The surface this nanobody covers on a thioredoxin family protein from Chitinimonas runs from a set of strands bearing hydrophobic side chains to an acidic stretch and an adjoining helix. Structures and outcomes here all come from computation, and nothing rests on a binding measurement.

Target sequence: MTERVLLTLFGREYCGLCQQMREELHLLAPDLNLDVIWFDIDDDDAVEARYTEMVPVLTGLGDEVICFYHLDRYKLEAYLARQSLG

Starting nanobody: QVQLQESGGGLVQAGSSLRLACAATGSTSSIRLMGWYRQAPGKQRGMVAIISRRGNANYADSVKGRFTISRDNAKNTVYLQMNSLKPEDTATYYCHALKLDITDDSYYLDHYWGQGTQVTVSS

In silico complex, binder last:
Amino acid sequence: MTERVLLTLFGREYCGLCQQMREELHLLAPDLNLDVIWFDIDDDDAVEARYTEMVPVLTGLGDEVICFYHLDRYKLEAYLARQSLG
Amino acid sequence: QVQLQESGGGLVQAGSSLRLACAATGSTSSIRLMGWYRQAPGKQRGMVAIISRRGNANYADSVKGRFTISRDNAKNTVYLQMNSLKPEDTATYYCHALKLDITDDSYYLDHYWGQGTQVTVSS
Repeated sequence: MTERVLLTLFGREYCGLCQQMREELHLLAPDLNLDVIWFDIDDDDAVEARYTEMVPVLTGLGDEVICFYHLDRYKLEAYLARQSLG
Repeated sequence: QVQLQESGGGLVQAGSSLRLACAATGSTSSIRLMGWYRQAPGKQRGMVAIISRRGNANYADSVKGRFTISRDNAKNTVYLQMNSLKPEDTATYYCHALKLDITDDSYYLDHYWGQGTQVTVSS
């Protein structure tokens, strides 16, 4: 098995779209070898200021944003493909 | 660069308690989330508890009511108080930190992991 890919999911605990994407990623994680870190943006002023109207936000490392609002399986798989080539 | 050093693991009997500590050193000013993950042999690494800089914690269902995460921002250290330990809690426990540098002109996200500390709970 290849090394697990670390993703960060920014959202709010009481946000319906956020919890939906969180659940979708949980179901995909074994097959796609994902390790998803949850971040509640209300717990950090700078992060909240950046993402308040954009959650959920799925990101990779650095400045890599994968998708907003709804899980984009195509963009997620493209990101994963780039990680395996690098 | 951030280094994470775990301590506090060991071998204990079921029903006992342990307290793990994780000290962060290096470029710690932009650490925004810290937590504990665990990995038993043959299993994927899973979240145990996470805590924000503000002190808000989130727990895996399997440890709610038994484990408590806390932090000391002055020492850049997080603690995991583990009570009522069960054999199922046996794992290597890893400290994790999320560093996120946000300025008007830059954004950079990275993750850091400790080397792990073993917790073994015998029946």

Numbering is sequential along each chain, not by an antibody scheme. At the start, the binder's CDR1 rests on target Phe39, CDR2 faces target Asp42 to Asp45, and CDR3 spans the strands and helix. Each variant mutates the incumbent, the best design so far, and its mutations are carried forward only if it scores higher.

## Positions 32, 108 and 109

What follows from mutating arginine 32 to tyrosine in CDR1, with tyrosine 108 to valine and leucine 109 to valine in CDR3? Predicted binding is much weaker. Position 32 gives up its salt bridge to target Asp44, and the shorter binder Val109 no longer reaches target Thr8. The pose also shifts, making blame hard to assign.

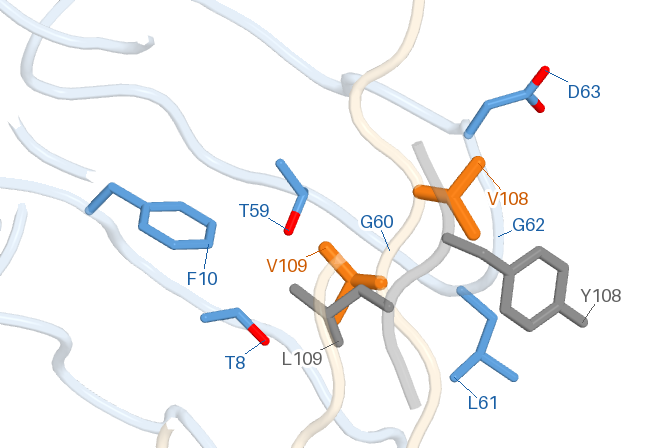
Leucine 109 to valine and tyrosine 108 to valine near target Thr8, Phe10 and Gly62, with old side chains gray, new ones orange and the target blue. The close-ups each come from a single predicted structure, whose polar contacts are dashed; the text follows the consensus of the predictions, so the two can differ.

## Positions 102 and 108

How does CDR3 take isoleucine 102 to phenylalanine and tyrosine 108 to threonine? The calculation disfavors the pair. Binder Phe102 covers the same target helix residues as before: Ala46, Val47 and Arg50. Binder Thr108 lets go of target Gly62, and the neighboring backbone hydrogen bond from binder Leu109 to Gly62 disappears, suggesting a loosened loop.

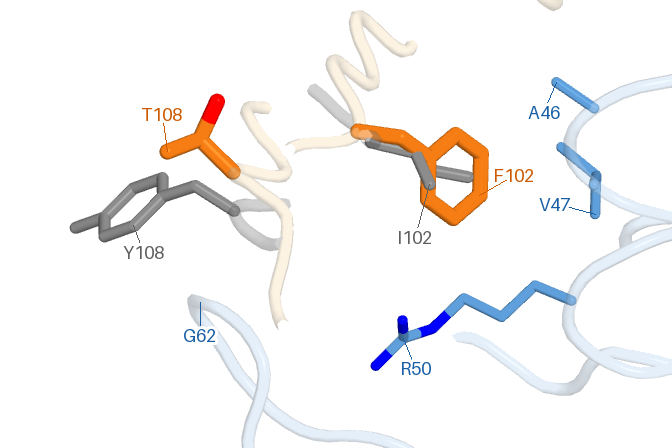
Isoleucine 102 to phenylalanine and tyrosine 108 to threonine, with target Val47, Arg50 and Gly62.

## Positions 33, 50 and 98

What about one mutation per CDR: leucine 33 to glutamate, isoleucine 50 to tyrosine and leucine 98 to isoleucine? The set is predicted to be severely damaging. Both leucines originally lie against target Phe39, where a carboxylate would be a poor partner. This variant yields no reliable binding pose, however, so that explanation is conjecture.

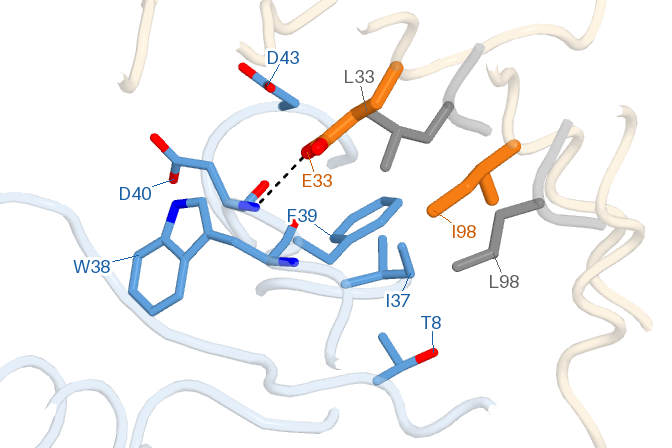
Leucine 33 to glutamate and leucine 98 to isoleucine, with target Ile37, Trp38 and Phe39.

## Positions 54 and 109

Where do arginine 54 to asparagine in CDR2 and leucine 109 to phenylalanine lead? The variant scores below the incumbent. Binder Asn54 cannot keep the salt bridge to target Asp45. Binder Phe109 still touches target Phe10 but loses Thr8 and the backbone bond to Gly62, while binder Leu100 and Ile102 also shed contacts. The ring may be crowding CDR3.

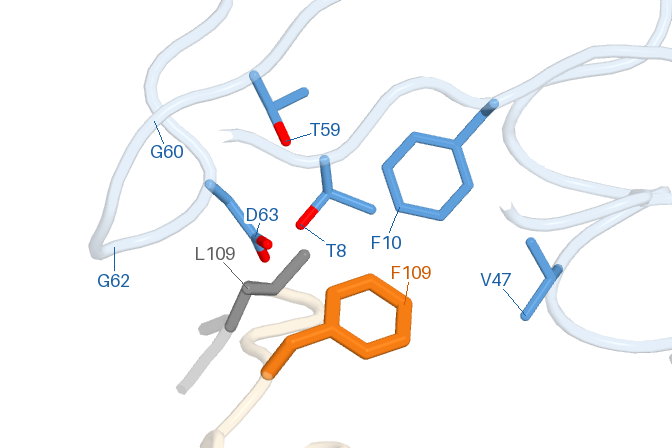
Leucine 109 to phenylalanine, with target Thr8, Phe10 and Gly62.

## Positions 100 and 107

What do leucine 100 to isoleucine and tyrosine 107 to leucine do in CDR3? Predicted binding is stronger, and this variant becomes the incumbent. Binder Ile100 touches target Phe39 as well as Phe10. Binder Leu107 gives up a hydrogen bond to target Tyr51 and contact with Gly62 and Asp63, but reaches Phe10 and Val47. Fuller burial of this hydrophobic patch may explain the gain.

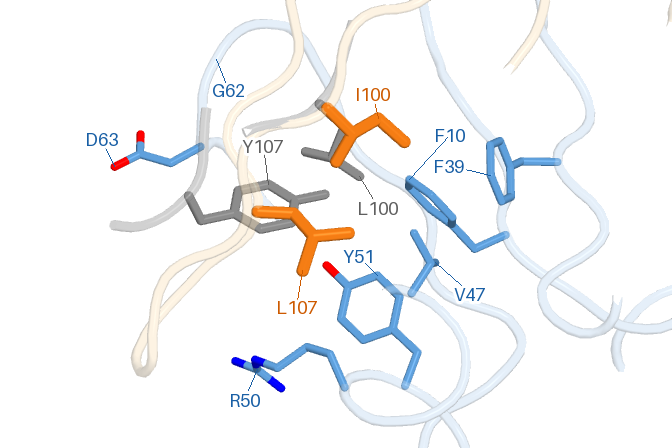
Tyrosine 107 to leucine and leucine 100 to isoleucine, with target Phe10, Phe39, Val47 and Tyr51.

## Positions 32 and 52

What happens with arginine 32 to glutamate and, in CDR2, serine 52 to glutamate? The calculation strongly disfavors them. Binder Glu32 puts a negative charge beside target Asp44, where there was a salt bridge, and binder Glu52 puts another beside target Asp43. Repulsion probably outweighs a new hydrogen bond to the backbone of target Asp40.

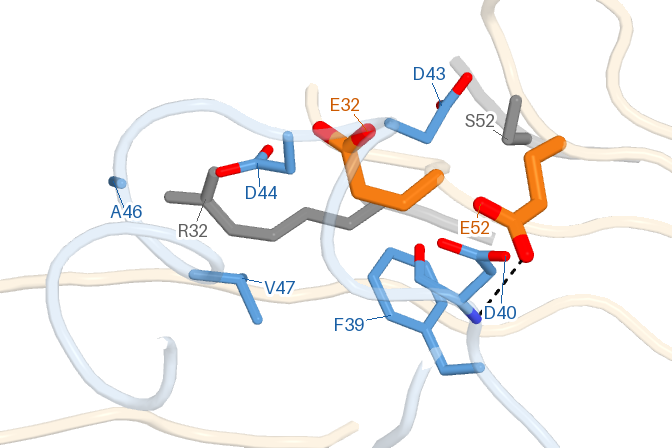
Arginine 32 to glutamate and serine 52 to glutamate, with target Asp40, Asp43 and Asp44.

## Positions 102, 107 and 108

How do isoleucine 102 to valine, leucine 107 to phenylalanine and tyrosine 108 to leucine fare? Together they are predicted to be damaging. Binder Phe107 keeps the leucine's partners and adds target Asp63, but the smaller binder Val102 loses target Val47, and binder Leu108 leaves target Gly62. Thinner packing is a plausible cause.

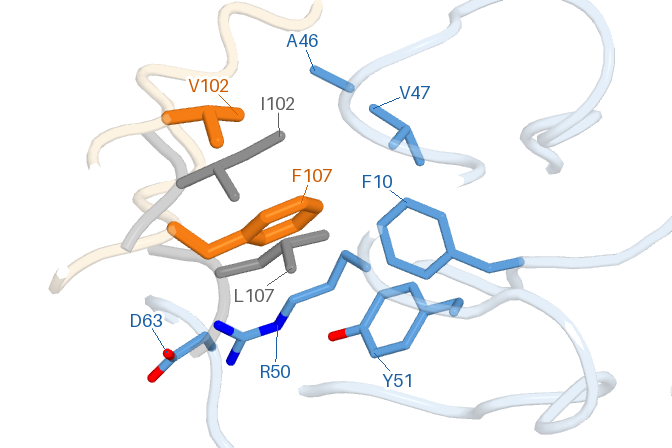
Leucine 107 to phenylalanine and isoleucine 102 to valine, with target Phe10, Ala46 and Val47.

## Positions 32 and 108

What comes of arginine 32 to isoleucine with tyrosine 108 to tryptophan? Predicted binding is weaker. Binder Trp108 retains target Gly62 and adds Asp63, whereas binder Ile32 keeps target Phe39 but cannot pair with Asp44. Binder Leu98 and Ile100 also pull away from the target's phenylalanines, so the cost may extend beyond the salt bridge.

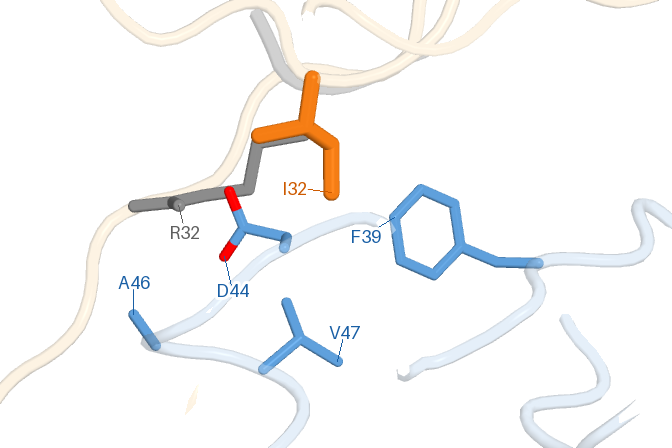
Arginine 32 to isoleucine, with target Phe39 and Asp44.

## Positions 53 and 54

How does CDR2 respond to arginine 53 to glutamine and arginine 54 to isoleucine? The pair is predicted to be tolerated, scoring about level, and the incumbent stays. Salt bridges to target Asp44 and Asp45 both vanish, though binder Ile54 still leans on target Asp43. These bridges may add little, as is common when water competes for the charges.

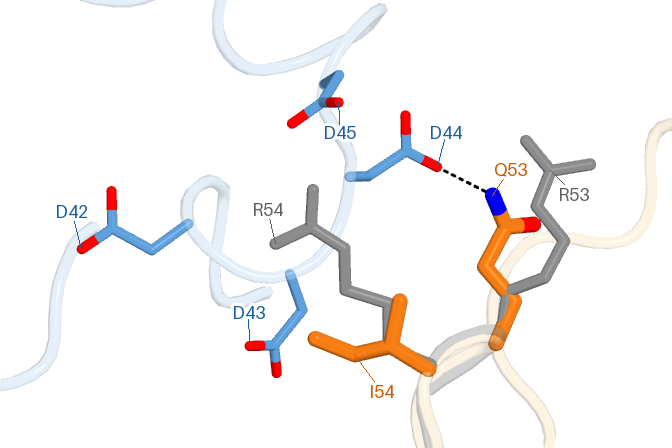
Arginine 54 to isoleucine and arginine 53 to glutamine, with target Asp43, Asp44 and Asp45.

## Positions 33, 52 and 100

What is the effect of leucine 33 to arginine, serine 52 to glycine and isoleucine 100 to leucine? The variant scores far below the incumbent. Binder Arg33 hydrogen-bonds to the backbone of target Trp38 but brings a charge against Phe39, which may be costly. Binder Gly52 loses target Asp43, and binder Leu100 holds target Phe39 without Phe10.

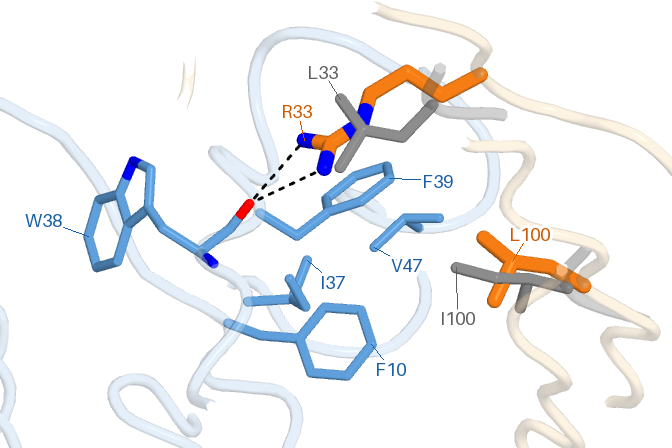
Leucine 33 to arginine and isoleucine 100 to leucine, with target Phe10, Trp38 and Phe39.

## Positions 32, 54 and 108

How do arginine 32 to tyrosine, arginine 54 to isoleucine and tyrosine 108 to phenylalanine combine? Predicted binding is far weaker. Binder Tyr32 again trades the salt bridge with target Asp44 for contact with Val47, while binder Phe108 keeps target Gly62. Since isoleucine 54 was part of a tolerated pair, suspicion falls mainly on position 32, though it is not isolated.

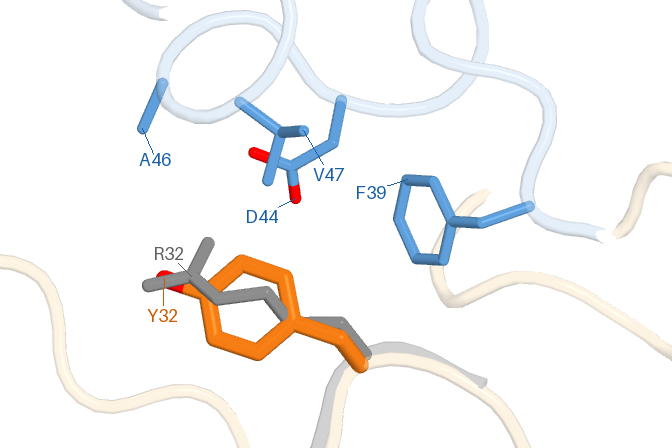
Arginine 32 to tyrosine, with target Phe39, Asp44 and Val47.

## Positions 98, 100 and 105

What does CDR3 make of leucine 98 to proline, isoleucine 100 to methionine and aspartate 105 to serine? The calculation is roughly indifferent, so none is kept. Binder Pro98 loses target Phe39, but the flexible, hydrophobic Met100 still spans target Phe10 and Phe39. Position 105 bonds to target Arg50 through its backbone, which serine supplies equally well.

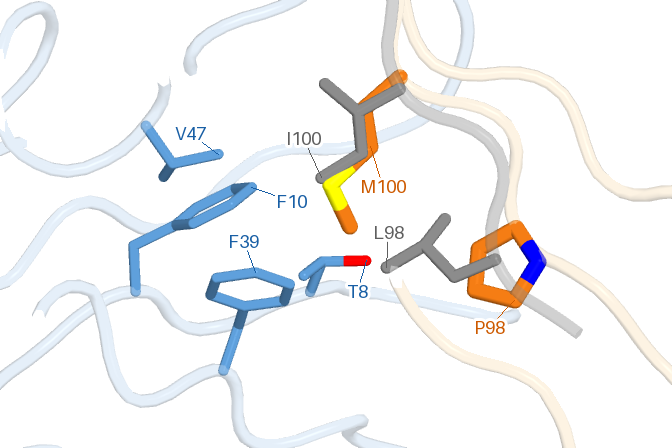
Isoleucine 100 to methionine and leucine 98 to proline, with target Phe10 and Phe39.

## Positions 33 and 108

What happens under leucine 33 to glycine and tyrosine 108 to glycine? The variant is disfavored by the calculation. Without side chains, position 33 loses target Phe39 and position 108 only grazes target Gly62. Binder Ile100 and Leu107 also slip off target Phe10, perhaps because glycine leaves the loops less firmly set.

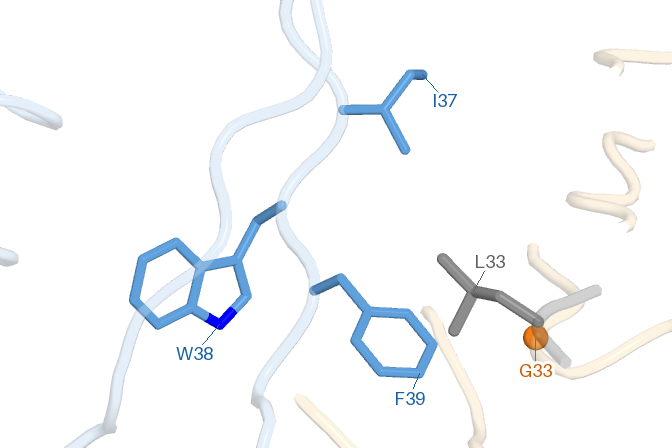
Leucine 33 to glycine, with target Ile37, Trp38 and Phe39.

## Positions 53 and 100

How does the design take arginine 53 to threonine and isoleucine 100 to tyrosine? It scores below the incumbent. Binder Thr53 drops the bridge to target Asp44, a loss tolerated earlier. Binder Tyr100 exchanges target Phe39 for a hydrogen bond to Tyr51, and binder Leu107 loses target Phe10, hinting that the ring displaces its neighbor.

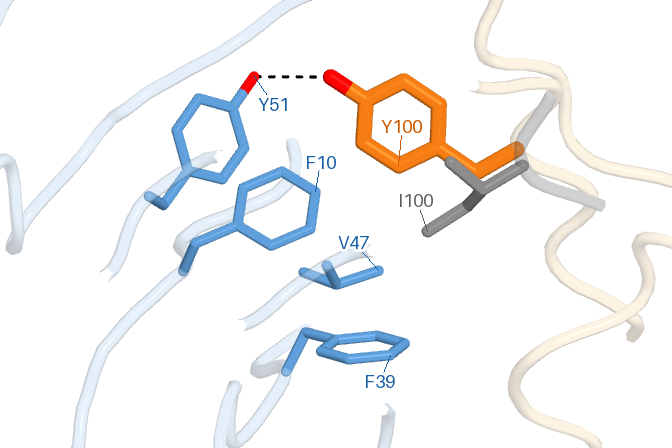
Isoleucine 100 to tyrosine, with target Phe10, Phe39 and Tyr51.

## Positions 100 and 107

What results from isoleucine 100 to serine and leucine 107 to tyrosine? The pair is predicted to be very damaging. Small, polar binder Ser100 makes no lasting contact, and binder Tyr107 withdraws from target Phe10 and Val47. With neither position covering Phe10, lost hydrophobic burial is the likely cause; binder Leu109 also loses its backbone bond to target Gly62.

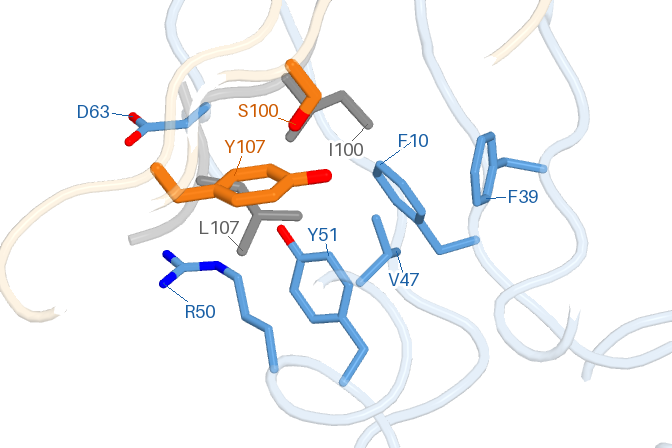
Leucine 107 to tyrosine and isoleucine 100 to serine, with target Phe10, Phe39 and Val47.

## Positions 52 and 107

Where do serine 52 to asparagine and leucine 107 to threonine take the design? Predicted binding is stronger, making this the new incumbent. Binder Asn52 adds a hydrogen bond to target Asp43, which suits a neutral amide donor. Binder Thr107 gives up target Phe10 and Val47 but hydrogen-bonds to Arg50 and Tyr51. Either polar fit could account for the gain.

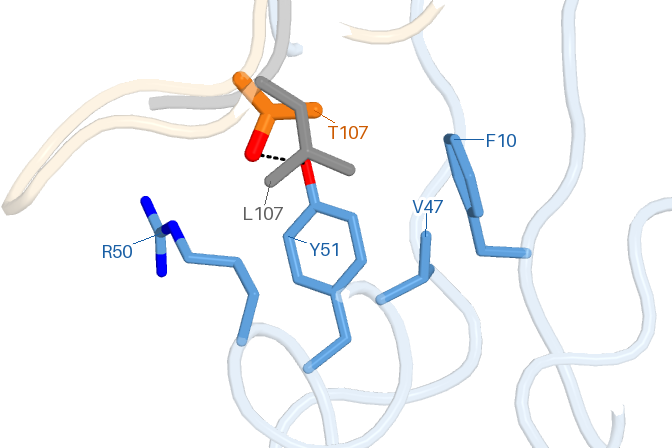
Leucine 107 to threonine, with target Phe10, Val47, Arg50 and Tyr51.

## Positions 53, 58 and 100

What follows from arginine 53 to lysine and asparagine 58 to glutamine in CDR2, with isoleucine 100 to leucine? The calculation favors the set, and all three are kept. Binder Lys53 restores the bridge to target Asp44 that had lapsed in the incumbent. The longer binder Gln58 reaches target Trp38, resting against it and bonding to its backbone. These gains may offset binder Leu100 touching target Phe10 without Phe39.

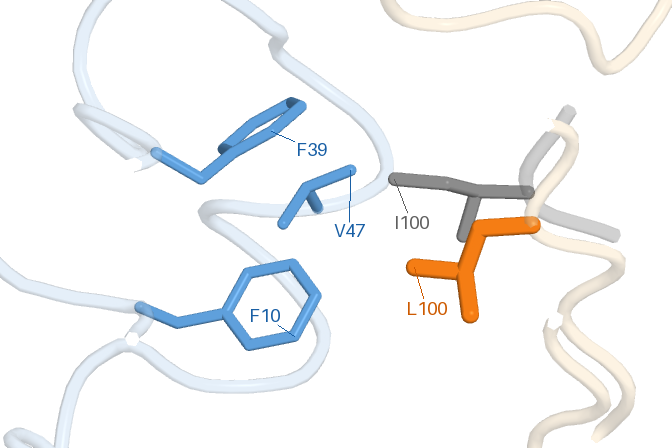
Isoleucine 100 to leucine, with target Phe10, Phe39 and Val47.

## What the target wants

That last variant is the best overall, scoring far above the start with a confidently predicted interface. It differs from the start by Asn52, Lys53, Gln58 and Thr107.

Final nanobody: QVQLQESGGGLVQAGSSLRLACAATGSTSSIRLMGWYRQAPGKQRGMVAIINKRGNAQYADSVKGRFTISRDNAKNTVYLQMNSLKPEDTATYYCHALKLDITDDSTYLDHYWGQGTQVTVSS

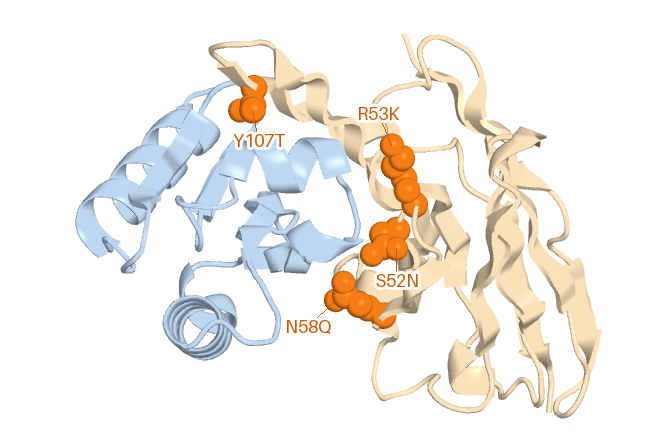
The final complex, with the target pale blue, the binder pale orange and side chains that differ from the start as orange spheres.

Because mutations came in groups, each preference is an inference. The predictions favor aliphatic side chains over the target's hydrophobic face: binder Leu33 on Phe39, leucine, isoleucine or methionine at 100 on Phe10, Ile102 on the helix, and Leu109 on Thr8 and Phe10 with its backbone bonded to Gly62. Every variant replacing binder Tyr108, beside target Gly62, scores lower.

Toward the acidic stretch, they favor binder Arg32 paired with target Asp44 and binder Asn52 bonding to target Asp43. Binder Lys53 fits here too, although charge at 53 and 54 appears dispensable. At the edges, they favor binder Gln58 against target Trp38 and binder Thr107 by target Arg50 and Tyr51.

They argue against carboxylates facing the target's aspartates, charge or glycine at binder position 33, serine or tyrosine at 100, and either shrinking or enlarging Leu109.